The target is a PAS sensor protein from Methyloceanibacter.

Target sequence: MHLVDIAERILSETSEAILYADQDGVIRLWNGGCERMFGFAAREAVGRPLDIIIPTNLRARHRQGYSNTVRTGVTRYAAGALLSVPAIRKDGARISIEFSITPFRSAEGKIVGMAAIIRDVSERFAEIKRLKRQLVDSTTPD

Starting minibinder, our first baseline: SKEEMIIKFLIQLALPYYIYKKFGVSRENFERLAREEAKKYDKLLGSGTPEDFVEKFLEIIKKQ

The two are predicted to dock like this:
């Protein structure tokens, strides 16, 4: 079995959501984890911009940040840092995701794409909101 | 949890290798990331190639 075939199998079989986008933010890799998490099949997502999972009001900010990172060659976050942001599914449902980014570079050092490993943290955030609401309600005068 | 950790390590090696082989992105990404992971496992990469490390890592997993 060739190593590339083993790699493809692992990426397709993992429960982790994994994507790769090129320097223009166009999706090139979209694994089974992404299909389950976001609702887009790979054939629907590959070739489309990352915007498809980003809430409309945040798309311009995300595009600017992505473009700045590609242009400068510097990620804004420390290695291993987790980013927590809202995302949207194909059906329009809002979810909260946590992810880390790995930049990919040409031989000349220019960023040509970024990979992300993504987790859905919606239940964690929903539980936190419930607990905060309960605390506020129990301490609210009148 | 041990199995989950092993799968995550493979994803971090498999992902850069797949991107290199399927999209033609520089092999340097795979080499750098493989060397970083190899350090965590007491120099399994040694004098071998990054592909050798991945194969050795898969063998370790199979013995689990």
């Amino acid at each position: 079995m060739h190593l590339v075939d083993i790699a493809e199998r692992i990426l397709s079989e993992t429960s982790e959501a994994i994507l790769y986008a090129d320097q223009d933010g166009v999706i090139r890799l979209w694994n089974g984890g992404c299909e389950r998490m976001f609702g887009f099949a790979a054939r629907e997502a590959v070739g489309r911009p990352l915007d498809i999972i980003i809430p409309t009001n945040l798309r311009a900010r995300h595009r600017q940040g992505y473009s700045n990172t590609v242009r400068t060659g510097v990620t804004r976050y420390a290695a291993g840092a987790l980013l927590s942001v809202p995302a949207i599914r194909k059906d329009g449902a809002r979810i909260s995701i946590e992810f880390s980014i790995t930049p990919f570079r040409s031989a000349e050092g220019k960023i040509v794409g970024m990979a992300a490993i993504i987790r859905d943290v919606s239940e964690r955030f929903a539980e936190i909101k419930r607990l905060k609401r309960q605390l506020v309600d129990s301490t609210t005068p009148d | 949890s041990k199995e989950e950790m092993i799968i995550k390590f493979l994803i971090q090696l498999a992902l850069p290798y797949y991107i290199y082989k399927k999209f033609g992105v520089s092999r340097e990404n795979f080499e750098r990331l493989a060397r970083e992971e190899a350090k965590k496992y007491d120099k399994l990469l040694g004098s071998g190639t990054p592909e050798d490390f991945v194969e050795k890592f898969l063998e370790i997993i199979k013995k689990q």

Every complex here is a computed model, and every binding outcome is a prediction rather than a measurement.

Problem: We begin with K8R+I19L+F23V. The binder's Lys8 lies near the target's like-charged Arg119, Ile19 rests against target Tyr20 and Phe104, and Phe23, in the loop after helix 1, covers target Tyr20, Arg28 and Leu29. Would you expect these swaps to loosen the binder's hold?

Solution: Yes, the predicted hold loosens greatly, and the model finds no reliable placement. Losing the broad ring of Phe23 is a plausible cause, but the swaps are not tested separately.

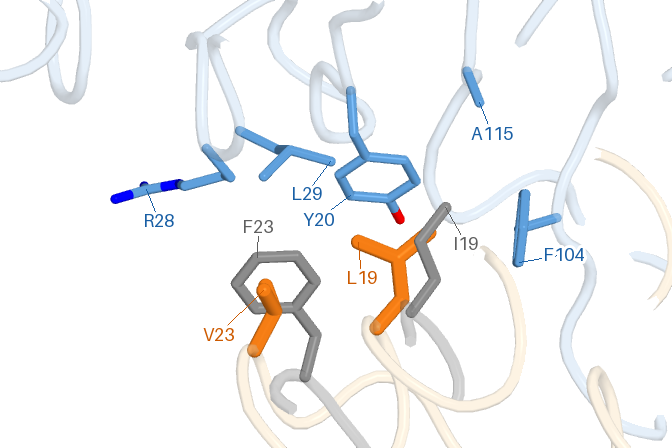
I19L and F23V near target Tyr20, Arg28, Leu29 and Phe104, with old side chains gray, new ones orange and target residues blue. Dashes in these pictures mark polar contacts in a single prediction; the text counts only contacts that most of the models share.

Problem: The binder's Lys22 touches target Val4. In its helix 2, Asn29 meets target Phe104 and hydrogen-bonds to the backbone of target Arg105, while Leu33 touches target Thr102. What does K22L+N29Q+L33P do to binding?

Solution: It sharply weakens predicted binding, leaving no trustworthy complex. Proline may disrupt helix 2, and the longer glutamine may miss the hydrogen bond.

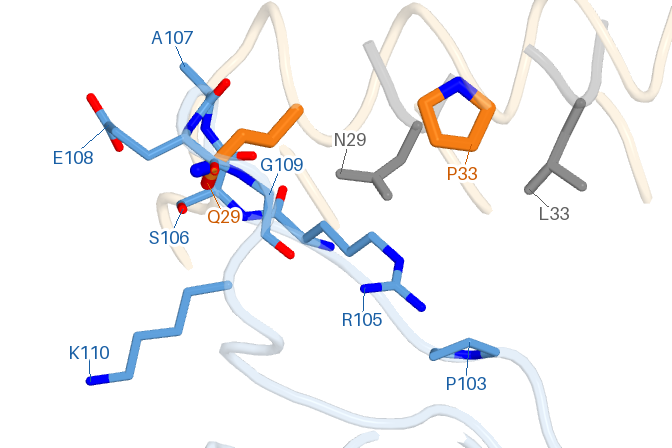
N29Q and L33P, laid onto the earlier pose, beside target Pro103, Arg105 and Ser106.

Problem: Leu10, in the binder's helix 1, only grazes target Ile10. Would you expect L10F to help the binder engage?

Solution: No, it is predicted to hinder engagement severely. The binder has no convincing position on the target. The ring may be too bulky, though so faint an original contact explains little.

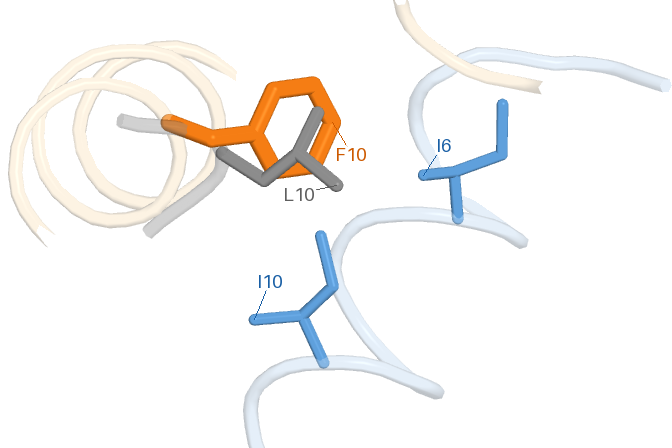
L10F beside target Ile6 and Ile10.

Problem: Next door, the binder's Ile11 leans on target Thr14. Relative to the baseline, would I11L be expected to raise or lower binding?

Solution: Lower it, most likely, and by a lot. The model can no longer place the binder with confidence. These side chains are the same size, so shape, perhaps isoleucine's branch near the backbone, seems to matter.

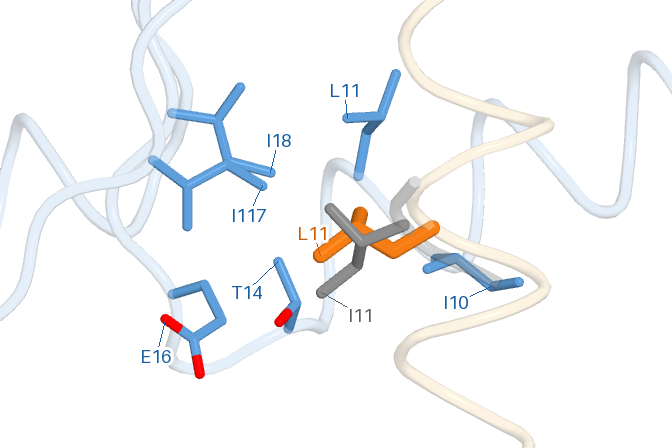
I11L among target Ile10, Leu11, Thr14 and Ile18.

Problem: The binder's Ile19 contacts target Tyr20 and Phe104, while its Ile61, in helix 3, and terminal Gln64 have no lasting partner. Tell me plainly whether I19A+I61V+Q64E helps or harms binding.

Solution: It helps greatly in the prediction, and this design becomes the baseline. Ala19 keeps only target Phe104, while Val61 and Glu64 brush target Leu3. The binder's Tyr17 gains target Ala7, and its Tyr18 trades target Leu29 for Val4 and a hydrogen bond to Glu8. Binder Val25 and Asn29 let go of target Val112 and Phe104, respectively. A smaller residue 19 may let helix 1 settle better, although the credit belongs to the set.

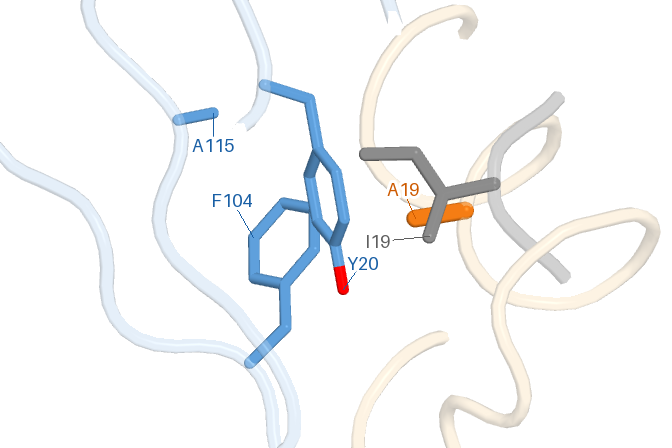
I19A facing target Tyr20, Phe104 and Ala115.

Problem: Pro16 sits within the binder's helix 1, against target Phe104. What verdict would you give P16I?

Solution: Favourable; predicted binding goes up, and the swap joins the baseline. Ile16 still meets Phe104, and binder Gln12 gains a hydrogen bond to target Thr102, though binder Tyr17 leaves target Ala7 and binder Tyr18 loses its hydrogen bond to target Glu8. Isoleucine supplies the backbone NH that proline lacks, which probably steadies the helix while keeping a nonpolar contact.

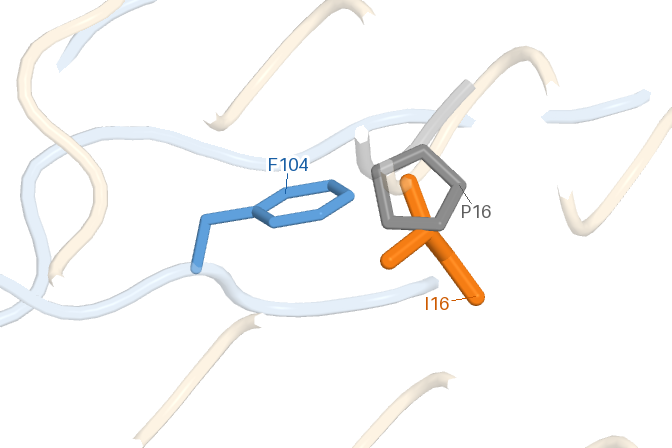
P16I beside target Phe104.

Problem: Now consider Q12R+A19V+K63N. The binder's Gln12 hydrogen-bonds to target Thr102, its Ala19 touches target Phe104, and its Lys63, in helix 3, makes no consistent contact. Would you expect the hold to loosen?

Solution: No, the modelled hold is about the same, and the baseline stays. Arg12 hydrogen-bonds to target Ser100 and lies against Ile117, Val19 adds target Tyr20, and binder Tyr18 regains its bond to target Glu8. Either these contacts add little, or gains and costs cancel.

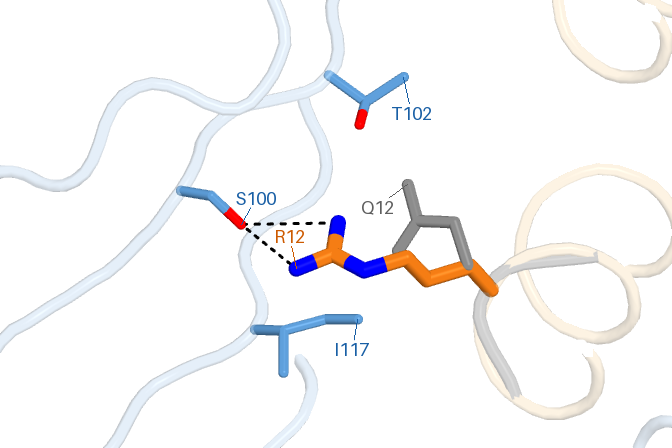
Q12R near target Ser100, Thr102 and Ile117.

Problem: Glu51, in the binder's helix 3, has no regular contact with the target. What does E51S do to binding?

Solution: Nothing notable; computed binding holds steady, and the baseline is unchanged. Ser51 finds no partner either, which probably explains the indifference.

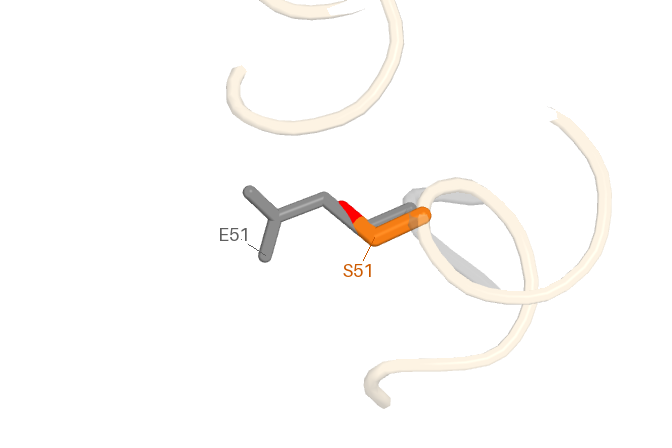
E51S, with no target residue close enough to draw.

Problem: Take Q12R+R32E+E51S. Of the binder's Gln12, Arg32 in helix 2, and Glu51, only Gln12 holds the target, through its bond to Thr102. Would you expect this combination to help the binder engage?

Solution: Yes, it is predicted to help, and all three swaps enter the baseline. Arg12 forms a salt bridge with target Glu16 and rests on target Ile117, while Glu32 and Ser51 make no steady contact. The charge pair is an attractive explanation, but the earlier design containing Q12R brings no gain, so the accompanying residues seem to matter.

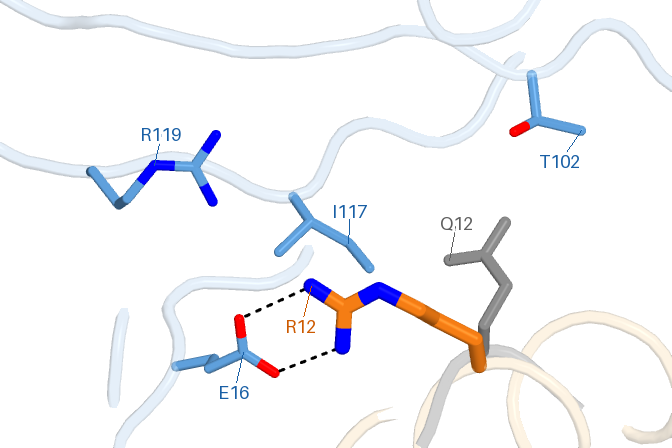
Q12R among target Glu16, Thr102, Ile117 and Arg119.

Problem: The binder's Arg12 pairs with target Glu16, its Tyr18 lies along target Val4, Glu8 and Leu11, and its Phe23 covers target Tyr20, Arg28 and Leu29. Would R12F+Y18I+F23M be expected to raise or lower binding from the baseline?

Solution: Lower it, most likely. Phe12 touches target Thr102 but cannot form the salt bridge, Ile18 exchanges target Val4 for Ala7, and Met23 misses target Leu29. Binder Leu15 also loses target Leu11. A new bridge from binder Lys22 to target Glu8 apparently fails to repay these losses.

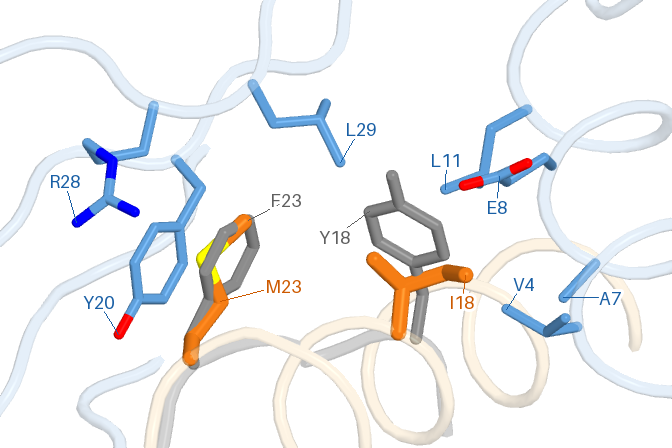
Y18I and F23M with target Val4, Glu8, Leu11, Tyr20, Arg28 and Leu29.

Problem: In the baseline, Tyr18 meets target Val4, Glu8 and Leu11, loop residue Val25 touches target Phe104, and Leu33 spans target Thr102 and Phe104. Tell me plainly whether Y18H+V25A+L33K helps or harms.

Solution: It harms predicted binding. His18 hydrogen-bonds to target Glu8 but loses Val4, Ala25 keeps its contact, and Lys33 gives up target Phe104 while bonding to the backbone of target Pro103. The new hydrogen bonds may be worth less than the nonpolar coverage surrendered.

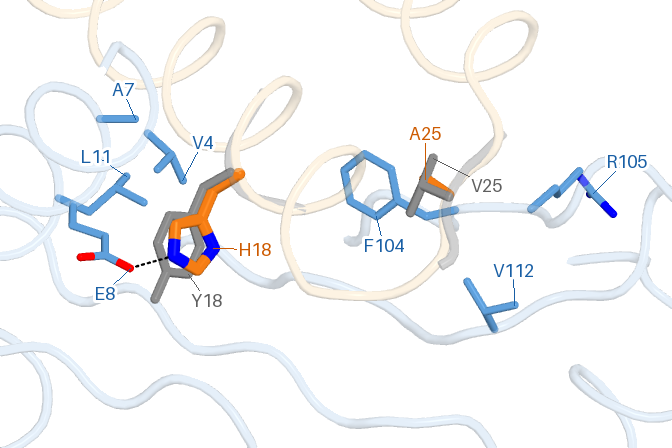
Y18H and V25A with target Val4, Glu8, Leu11 and Phe104.

Problem: The binder's loop residue Ser26 bonds backbone to backbone with target Arg105 and nestles against Ser106 and Ala107. Binder Arg12 holds target Glu16 and Ile117, and binder Leu33 holds target Thr102 and Phe104. What is your verdict on R12F+S26N+L33V?

Solution: Unfavourable; computed binding falls steeply. Asn26 preserves serine's contacts, but Phe12 merely skims target Thr102 and Ile117, and Val33 hardly reaches Thr102. The lost salt bridge and shortened side chain at 33 are the likelier causes.

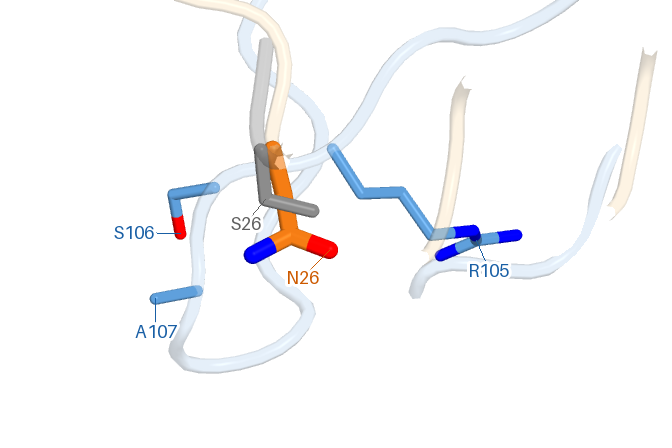
S26N beside target Arg105, Ser106 and Ala107.

Problem: Along the binder's helix 1, Ile11 touches target Ile10 and Thr14, Arg12 bridges to target Glu16, and Ala14 fits against target Ala7, Ile10 and Leu11. Would you expect I11L+R12N+A14E to loosen the hold?

Solution: Yes, the predicted hold is far looser. The binder adopts a different pose, with its Leu11 on target Leu29, Glu14 hydrogen-bonded to target Asn31, and Asn12 unpartnered. A charged glutamate probably cannot occupy alanine's nonpolar niche, though I11L alone is already damaging in the starting design.

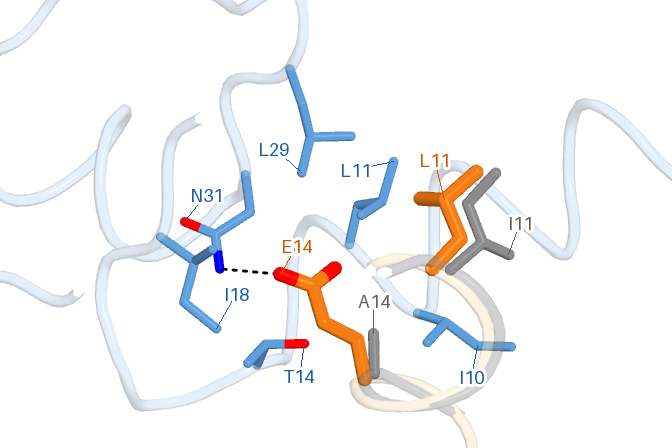
A14E and I11L, with the old binder laid onto the new pose, near target Ile10, Leu11, Leu29 and Asn31.

Problem: The binder's Ala19 touches target Phe104, its Ser26 bonds to the backbone of target Arg105, and its Val61 grazes target Leu3. What does A19S+S26K+V61L do to binding?

Solution: It greatly weakens modelled binding. Ser19 keeps Phe104 and Leu61 sits more fully on Leu3, but Lys26 loses the backbone bond and retains only target Ala107. Binder Arg12 trades its salt bridge for a bond to target Thr102, and binder Leu15 leaves target Ile117. A disturbed loop and a polar group beside Phe104 could both contribute.

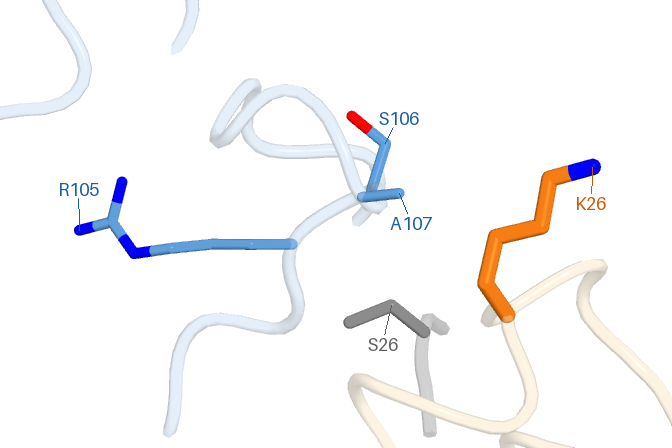
S26K beside target Arg105, Ser106 and Ala107.

Problem: In helix 1, the binder's Lys8 just brushes target Glu16, while its Ile16 and loop residue Val25 both rest against target Phe104. Would you expect K8G+I16M+V25I to help the binder engage?

Solution: No, it is predicted to hinder engagement, and the baseline stays. Gly8 has no lasting partner, Met16 only skims target Phe104, and Ile25 keeps its contact with that ring. Looser packing at 16 and glycine's tendency to unsettle a helix may both play a part.

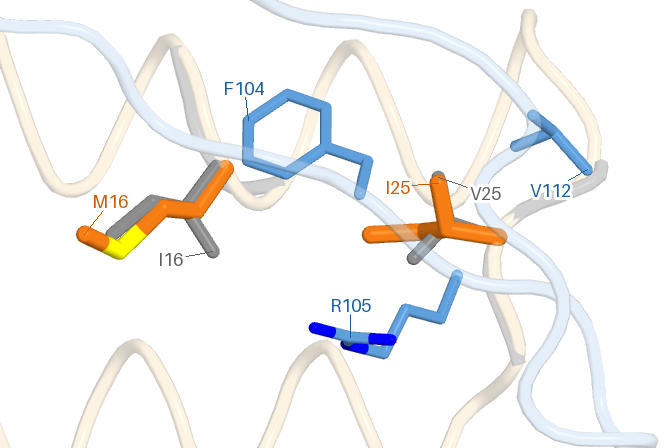
V25I and I16M near target Phe104, Arg105 and Val112.

Problem: The binder's Phe23 lies across the target's strand residues Tyr20, Arg28 and Leu29. Relative to the baseline, would F23G be expected to raise or lower binding?

Solution: Lower it, most likely, and drastically. No dependable complex emerges. Glycine removes the whole ring and may make the loop floppier, and this lone swap agrees with the poorer designs carrying valine or methionine here.

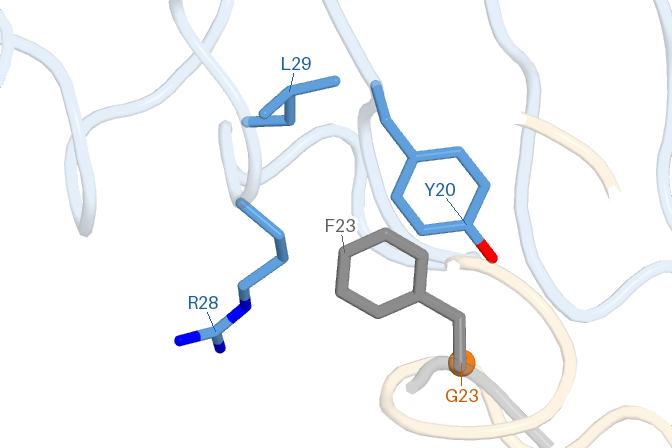
F23G facing target Tyr20, Arg28 and Leu29.

The best design overall carries Q12R+P16I+I19A+R32E+E51S+I61V+Q64E. It is predicted to bind far better than the start, with a confidently modelled interface.

Final sequence: SKEEMIIKFLIRLALIYYAYKKFGVSRENFEELAREEAKKYDKLLGSGTPSDFVEKFLEIVKKE

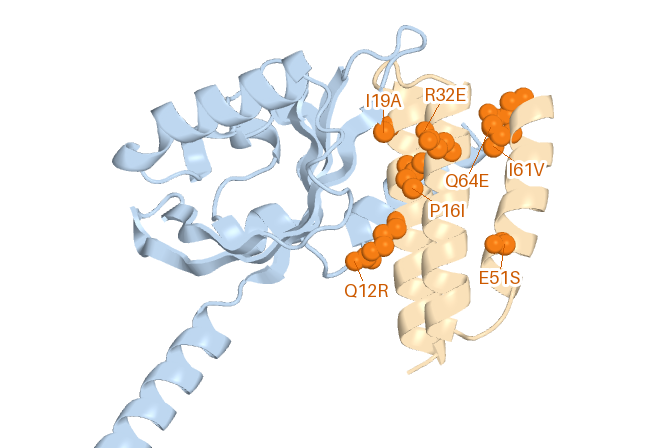
The whole final complex, with the target pale blue, the binder pale orange and side chains that differ from the start as orange spheres.

So what does this target want? The predictions favour a largely nonpolar face on the binder's helix 1. Ile11, Ala14, Tyr17 and Tyr18 line the target's stretch from Leu3 to Thr14, and Leu15 reaches target Leu11, Ile18, Ala115 and Ile117. Facing target Phe104, they favour isoleucine over proline at binder position 16 and, less certainly, a small nonpolar residue at 19. Arginine at 12 appears useful when it can pair with target Glu16.

Beyond that helix, they favour the binder's aromatic Phe23 over target Tyr20, Arg28 and Leu29, its Val25 and Leu33 around target Phe104, and its Ser26 and Asn29 bonding to the backbone of target Arg105.

Single swaps argue against phenylalanine at binder position 10, leucine at 11 and glycine at 23. Combined swaps warn more tentatively against charge at 14, loss of tyrosine at 18, lysine at 26, and proline, valine or lysine at 33. On the whole, the predictions favour keeping a snug nonpolar fit over trading it for new hydrogen bonds.